# Tuning a helical minibinder against a CHAD domain-containing protein

The target, a CHAD domain-containing protein from Candidatus Aminicenantes bacterium: MSLGNIKIEKFLNESIIAIVNAGRDKEISAALKRFAYDRERLKQGKKLHGRLDRLSKKKKRKVADQLKAGEVHRKIVKQARDRYSTYRNVSWVALRKYPALLKTLAMEGKSKRTLSGWMEEARQFYANARANTEVMEKLAGFGVTDADLEEGLRLVGEVEKSAAHHEMLKGEAVRATEERNLAFLEFKAWMRDFKRICRIALADTPQKLEKLGIKIRS

The starting binder, 63 residues long: SSDAADAKFDRLVRRSQQLWRDFERSLESGDGSRDSRFRSILRFSRELDALREQFDEVLEELD

Folding the sequences together gives this model.
């Protein structure tokens, strides 16, 4: 649970205690009924509580899903980068005496640092290496096969898929948070009015506010 | 029956109040480290989730 959610958890707990006890205590119930806070009005409050409760749980699940997808994505990126780095380095060794073959792999300069640039670089390397029989022969001499490069290319695809999946779940978590926040504002407004009525209706018996968890004002 | 559901609700209310007090106490009595605070929040979060499930069940019974 994040610290940001503790406020809503406390509100959910306090609000349901107030609503349920207001309906269970015959004297409190009767006092509230005089101001139109009858069983049906209290039921409305219970519905708003239930909706906020469900949306709070949904938001927690969506955030957890998003965080898991981010961790999975980072692990896939590491695997893909490590495999590519290995094959790129083997290629420098295996092809050092064949500069024309090295040139076909487009390995000039430093490896790209951005994820998108790196993915393009890696795809180009795998495509160009696998398309050249002489390159593959030299790499095979160092234990690097077509199946190895195919797996490396597959991992680049997994980086792209996991990135897209993570972004989708991030969007879902944002929308779930927005839904929860709107429900919170609505129920908070209902509770504010309810507490005002409780203080009016119980003005002559203010100790009964304690059964609702509502502070008696001095 | 409604008496059993009412008693269960009252027990859950007392447990929730104790849980919030224990959480506040654990934050005050820790060594102030990030790890101590994090462990307190984790323990509280697990206990609160369990309590919320029991509240959901009782609220169904009270209806």
């Amino acid at each position: 649970m994040s610290l940001g959610n503790i406020k809503i958890e406390k509100f959910l707990n306090e609000s349901i205690i107030a609503i349920v006890n207001a309906g269970r205590d015959k004297e409190i119930s009767a006092a509230l009924k005089r101001f139109a806070y009858d069983r049906e009005r209290l039921k409305q409050g219970k519905k708003l509580h239930g909706r906020l409760d469900r949306l709070s749980k949904k938001k927690k699940r969506k955030v957890a899903d998003q965080l898991k997808a981010g961790e999975v994505h980072r692990k896939i990126v590491k695997q893909a980068r490590d495999r590519y780095s290995t094959y790129r380095n083997v290629s420098w060794v295996a092809l050092r005496k064949y500069p024309a073959l090295l040139k076909t792999l487009a390995m000039e300069g430093k490896s790209k640092r951005t994820l998108s640039g790196w993915m393009e670089e890696a795809r180009q390397f795998y495509a160009n290496a696998r398309a050249n029989t002489e390159v593959m022969e030299k790499l095979a001499g160092f234990g690097v096969t077509d199946a190895d490069l195919e797996e490396g290319l597959r991992l680049v695809g997994e980086v792209e898929k996991s990135a897209a999946h993570h972004e989708m779940l991030k969007g879902e978590a944002v929308r779930a948070t927005e839904e929860r926040n709107l429900a919170f504002l609505e129920f908070k407004a209902w509770m504010r009015d309810f507490k005002r009525i409780c203080r009016i209706a119980l003005a002559d018996t203010p100790q009964k506010l304690e059964k609702l968890g509502i502070k008696i004002r001095s | 029956s409604s008496d059993a559901a009412d008693a269960k609700f009252d027990r859950l209310v007392r447990r929730s109040q104790q849980l919030w007090r224990d959480f506040e106490r654990s934050l005050e009595s820790g060594d102030g480290s990030r790890d101590s605070r994090f462990r307190s929040i984790l323990r509280f979060s697990r206990e609160l989730d369990a309590l919320r499930e029991q509240f959901d069940e009782v609220l169904e019974e009270l209806d």

The site was mostly helical, running from target M1 and I6 past E9, K10 and N13 to a hydrophobic stretch of I16, I17 and V20, followed by N21 and R24. Target K46, D53 and K57 added charges alongside. Two binder helices lay across this surface.

Every structure and effect described here was computed, and none was measured. Each candidate was compared with the template, meaning the best design up to that point. Residues belong to the binder unless labelled as the target's.

## The central face and its flanks

The first candidate combined D10G/F55L. D10 had formed a salt bridge with target R24, while F55 only grazed target N13. The pair ranked far worse, and no reliable binding mode emerged. Glycine removes the charge and tends to destabilize helices, making it a plausible culprit, though the leucine may have contributed.

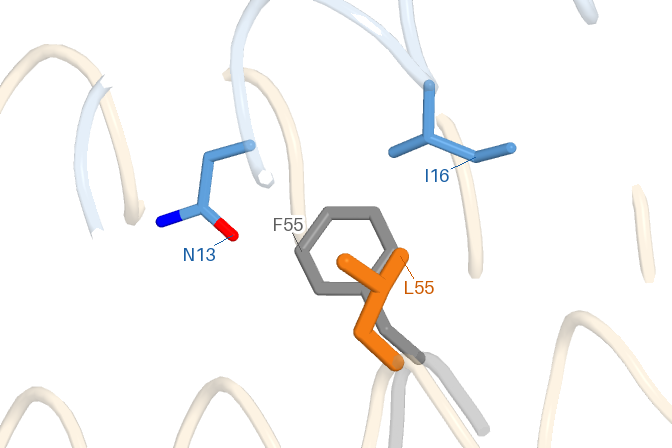
F55L near target N13 and I16, with the old side chain gray, the new one orange and target residues blue. These views use one predicted model apiece and draw its polar contacts as dashes; a bond that most other predictions lack is treated as absent in the text.

R52K/F55E changed the same phenylalanine and an arginine that bridged target E9 and D53, close to the like charges of target K57 and K60. Binding was predicted to weaken greatly, and the binder could not be placed with confidence. One possible reason is that glutamate put a charge where a hydrophobic side chain was needed.

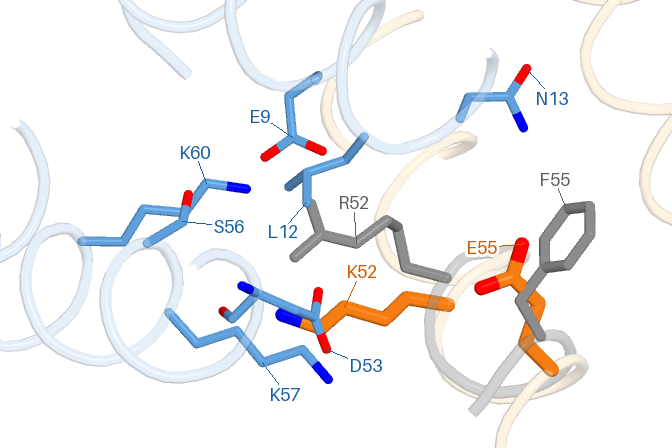
R52K/F55E laid onto the template's pose, with target residues including E9, N13, D53 and K57.

In W20Y/D63E, the tryptophan had rested against target I6, E9 and K10, and the terminal aspartate had brushed target K46. This candidate was a poorer predicted binder, with an uncertain pose. Both replacements were chemically conservative, and without dependable contacts the loss remained unexplained.

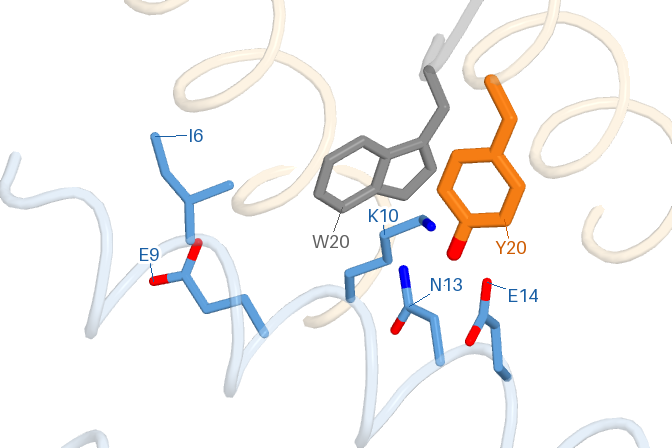
W20Y beside target I6, E9, K10, N13 and E14.

W20E/F23W replaced that tryptophan along with F23, which also leaned on target I6. It ranked far worse and yielded no trustworthy complex. Glutamate would strip away an aromatic surface and bring negative charge near target E9, while the larger ring at 23 may have been hard to accommodate.

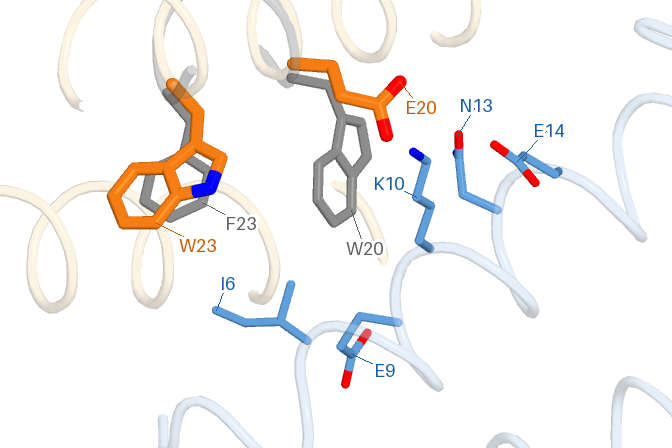
W20E/F23W laid onto the template's pose, near target I6, E9, K10, N13 and E14.

L48V/L62A shortened two leucines, the first lying against target E9 and the second just reaching target V20. The pair was predicted to be very harmful, and its placement was unresolved. Smaller side chains may have left gaps at the interface or between the binder's helices, and valine also suits a helix less well than leucine.

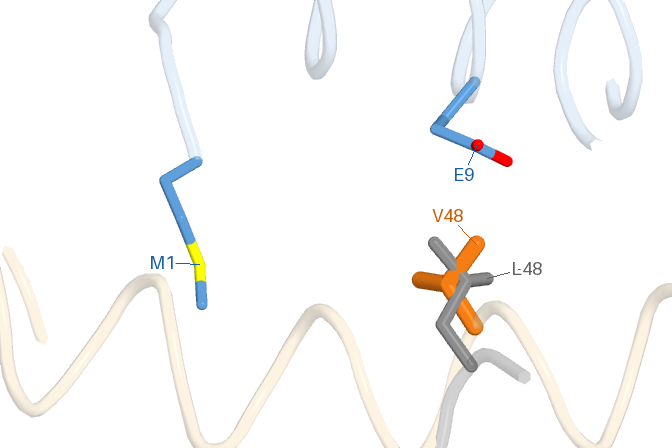
L48V near target M1 and E9.

L48F/F55L swapped the residue types at 48, against target E9, and 55, at the fringe of target N13. It ranked worse. F48 reached both target E9 and N13, and L55 lightly met target N13 and I16. Elsewhere D6 and I41 gained packing, but F9 lost target R24, W20 lost target E9, and D49 lost its salt bridge to target K60. The new ring may have gained its contact at the expense of a good fit elsewhere.

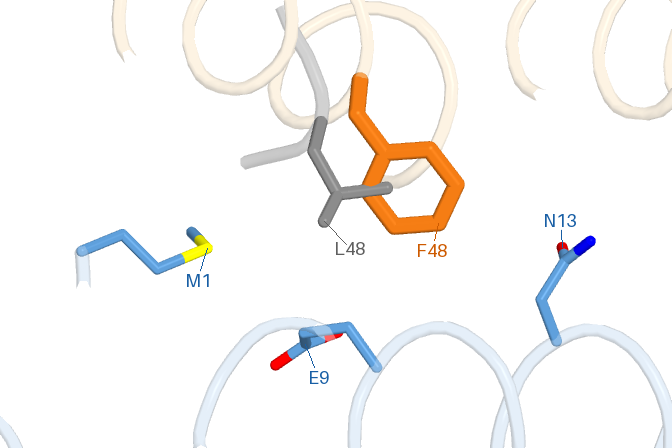
L48F with target M1, E9 and N13.

## The hydrophobic stretch and the charges around it

F9W/F55M altered the ring lying over target I17, V20 and R24, together with the phenylalanine skimming target N13. The candidate was predicted to bind more tightly and became the template. W9 covered target I16, I17 and V20 and formed a hydrogen bond to target N21. M55 made light contact with target N13 and I17, and L59 gained target V20, although the D49 salt bridge disappeared. Tryptophan plausibly suits a hydrophobic patch with a polar rim, since its broad ring carries an NH donor. Its share could not be separated from methionine's.

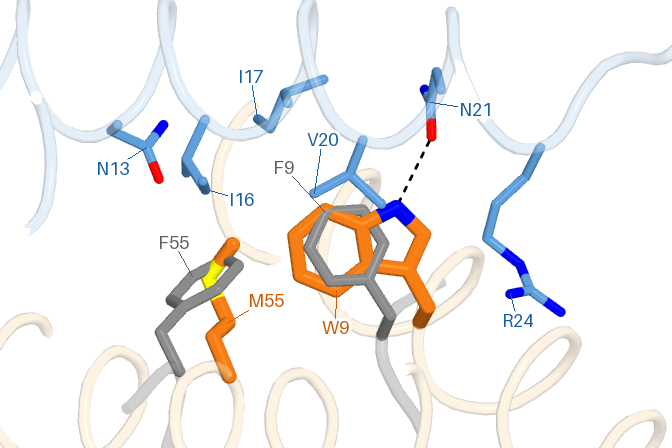
F9W/F55M with target N13, I16, I17, V20, N21 and R24.

W9S/R52K replaced that tryptophan on the hydrophobic stretch and the arginine bridging target E9 and D53. A far poorer predicted binder resulted, with no dependable pose. Serine is much too small to cover target I16, I17 and V20, which probably accounted for much of the loss.

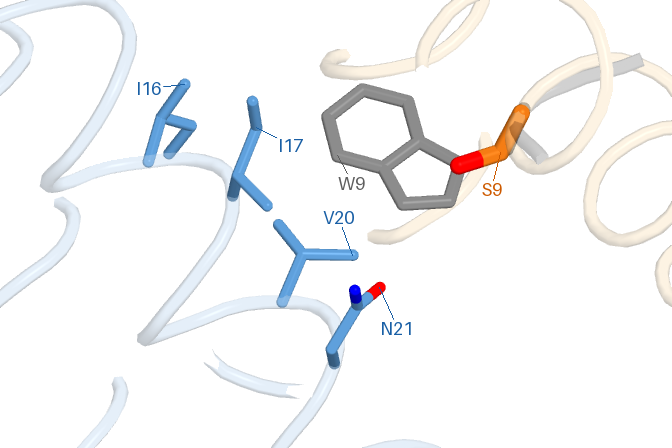
W9S laid onto the template's pose, with target I16, I17, V20 and N21.

D6A/W9F removed an aspartate paired with target R24 and returned position 9, with its bond to target N21, to phenylalanine. This ranked worse. A6 hardly reached target R24, and F9 kept target I17 and V20 but not I16 or N21. L59 also lost target V20, while the D49 salt bridge came back. The result fitted a preference for tryptophan at 9, but losing the polar contact at 6 could also explain it.

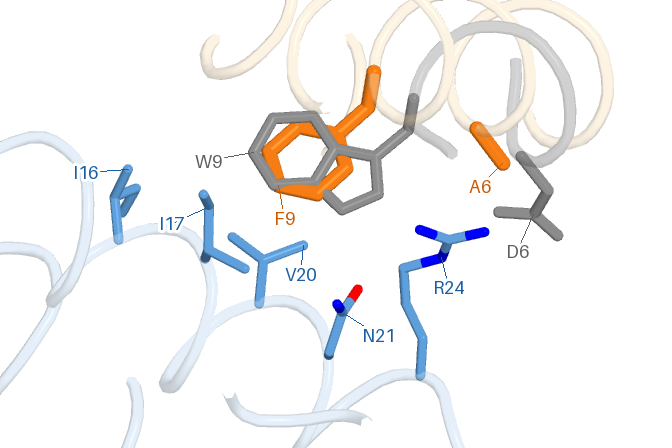
D6A/W9F with target I16, I17, V20, N21 and R24.

D6N/R52K changed two salt-bridging residues, D6 at target R24 and R52 at target E9 and D53. The pair was predicted to strengthen binding and was carried forward as the template. N6 hydrogen-bonded to target R24 and lay against it, so a neutral polar group appeared sufficient there. K52 kept both salt bridges and nestled against target E9, despite nearby target K60. Neither replacement could be credited alone, but lysine's presence here suggested that F55E and W9S had driven the earlier losses involving R52K.

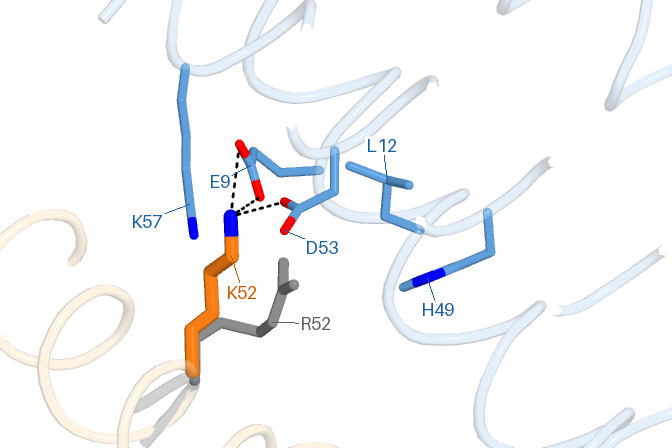
R52K among target E9, L12, H49, D53 and K57.

## Helix 2 and the edges of the site

In S45E/L59I, the serine had scarcely reached target M1, and the leucine had sat on target I16 and V20. The candidate ranked better and took over as the template. E45 rested against target M1, and I59 retained both hydrophobic partners, though W9 lost target I16. Glutamate's longer reach and greater helix propensity may have helped, as may the different shape of isoleucine.

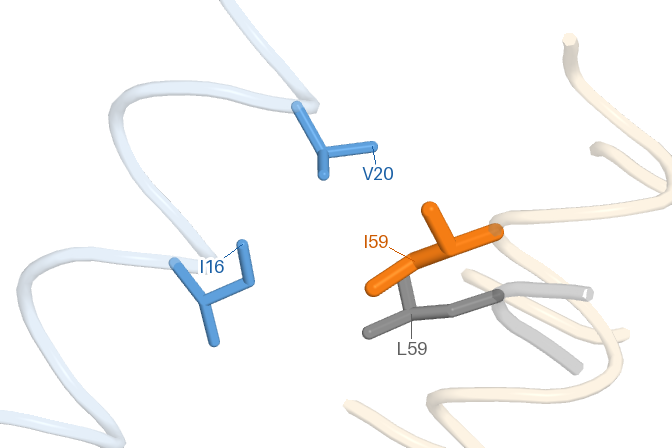
L59I against target I16 and V20.

S40I/E60K involved two residues with no persistent contact with the target. It was predicted to be harmless but no help, so the template stayed. Neither new side chain engaged the target, which probably explained why added hydrophobicity and a reversed charge mattered so little.

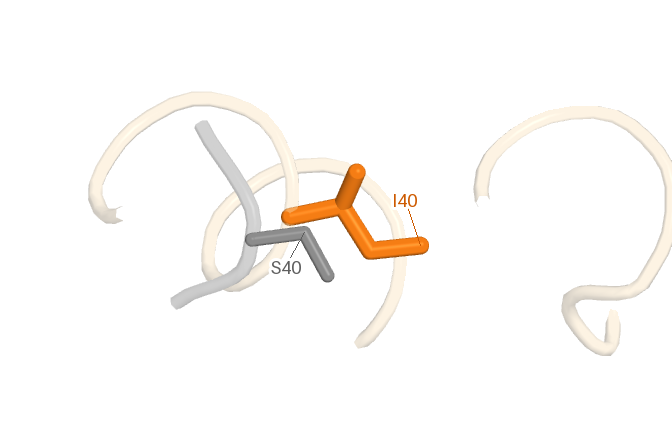
S40I, with no target residue close enough to be drawn.

W20F/E47Q replaced the tryptophan over target I6, E9 and K10 and a glutamate that made no regular contact. The ranking was essentially unchanged, and the pair was not kept. F20 held target E9 and K10 and exchanged target I6 for N13, while Q47 stayed uninvolved. A smaller aromatic ring could apparently serve here. Tyrosine had fared worse, but with a different template and partner replacement, so its hydroxyl could not be blamed with certainty.

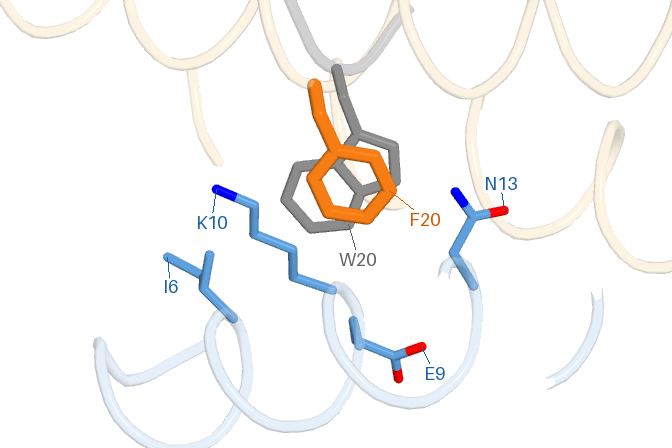
W20F with target I6, E9, K10 and N13.

M55Y/D63Y changed a methionine loosely touching target N13, I16 and I17 and an aspartate that by then formed a salt bridge with target K46. This candidate was predicted to bind more weakly. Y55 hydrogen-bonded to target N13 and pressed against target I16, while Y63 lay along target K46 and hydrogen-bonded to it. These new contacts may not have repaid the lost charge pair, or the rigid tyrosine at 55 may have fitted less comfortably than methionine.

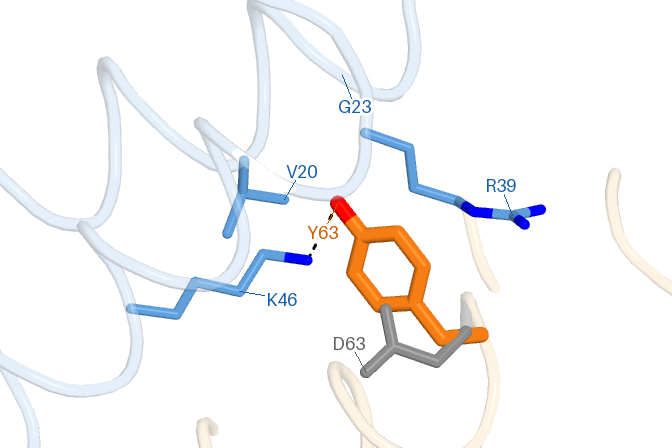
D63Y near target V20, G23, R39 and K46.

E24R/I59V reversed the charge of a glutamate paired with target K10 and trimmed the isoleucine on target I16 and V20. Predicted binding stayed about level, and the template was retained. The arginine at 24 found no lasting partner, V59 touched target I16 and K46 instead of I16 and V20, and W9 regained target I16. Either the salt bridge contributed little or repacking offset its loss.

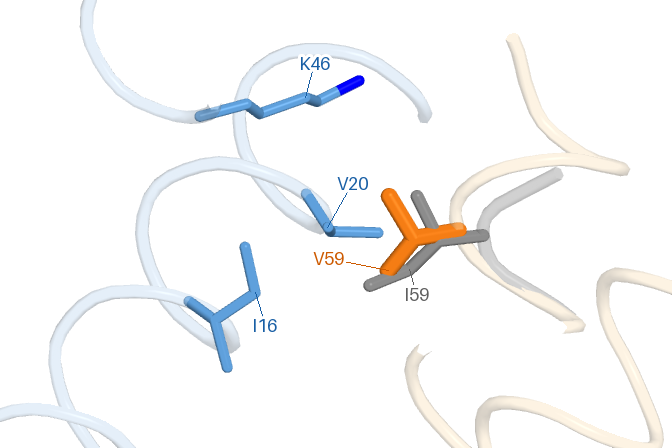
I59V with target I16, V20 and K46.

E47Q/L51I modified two helix 2 residues that had no stable contact with the target. It ranked about the same and was not adopted. Both positions remained out of contact, as might be expected of mild changes away from the binding surface.

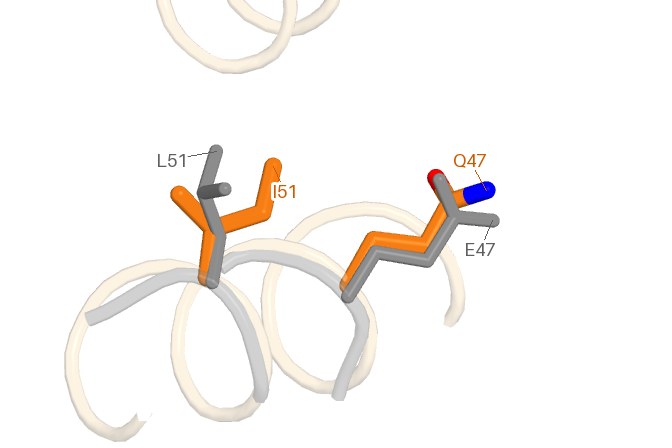
E47Q/L51I, with no target residue near enough to be drawn.

## The complete interface

The best design was the S45E/L59I candidate, which carried D6N/F9W/S45E/R52K/F55M/L59I relative to the start. It ranked far better than the starting binder, and its interface was predicted with confidence.

Its sequence: SSDAANAKWDRLVRRSQQLWRDFERSLESGDGSRDSRFRSILRFERELDALKEQMDEVIEELD

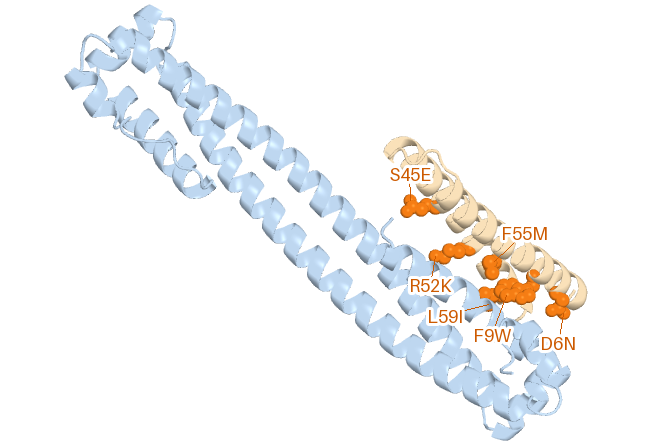
The whole final complex, with the target pale blue, the binder pale orange and side chains that differ from the start as orange spheres.

The predictions favored hydrophobic cover for target I16, I17 and V20, supplied by W9, V13 and an aliphatic residue at 59, with W9 also bonding to target N21. Toward target I6, E9 and K10, they favored an aromatic at 20, either tryptophan or phenylalanine, supported by F23 and L48. Methionine at 55 and a long side chain at 45, reaching target M1, both belonged to improved candidates.

Around that packing, the favored design matched polar groups to their partners: N6 and D10 to target R24, S16 to target N13, K52 to target E9 and D53, and D63 to target K46. The salt bridge from E24 to target K10 appeared less important.

Because replacements came in pairs, the warnings are inferences. The predictions argued against a small residue at 9, glycine at 10, negative charge at 20 or 55, shrinking the leucines at 48 and 62 together, and adding bulky rings at 48 or 63 merely to gain contacts. Changes at 40, 47, 51 and 60, away from the target, offered no predicted gain.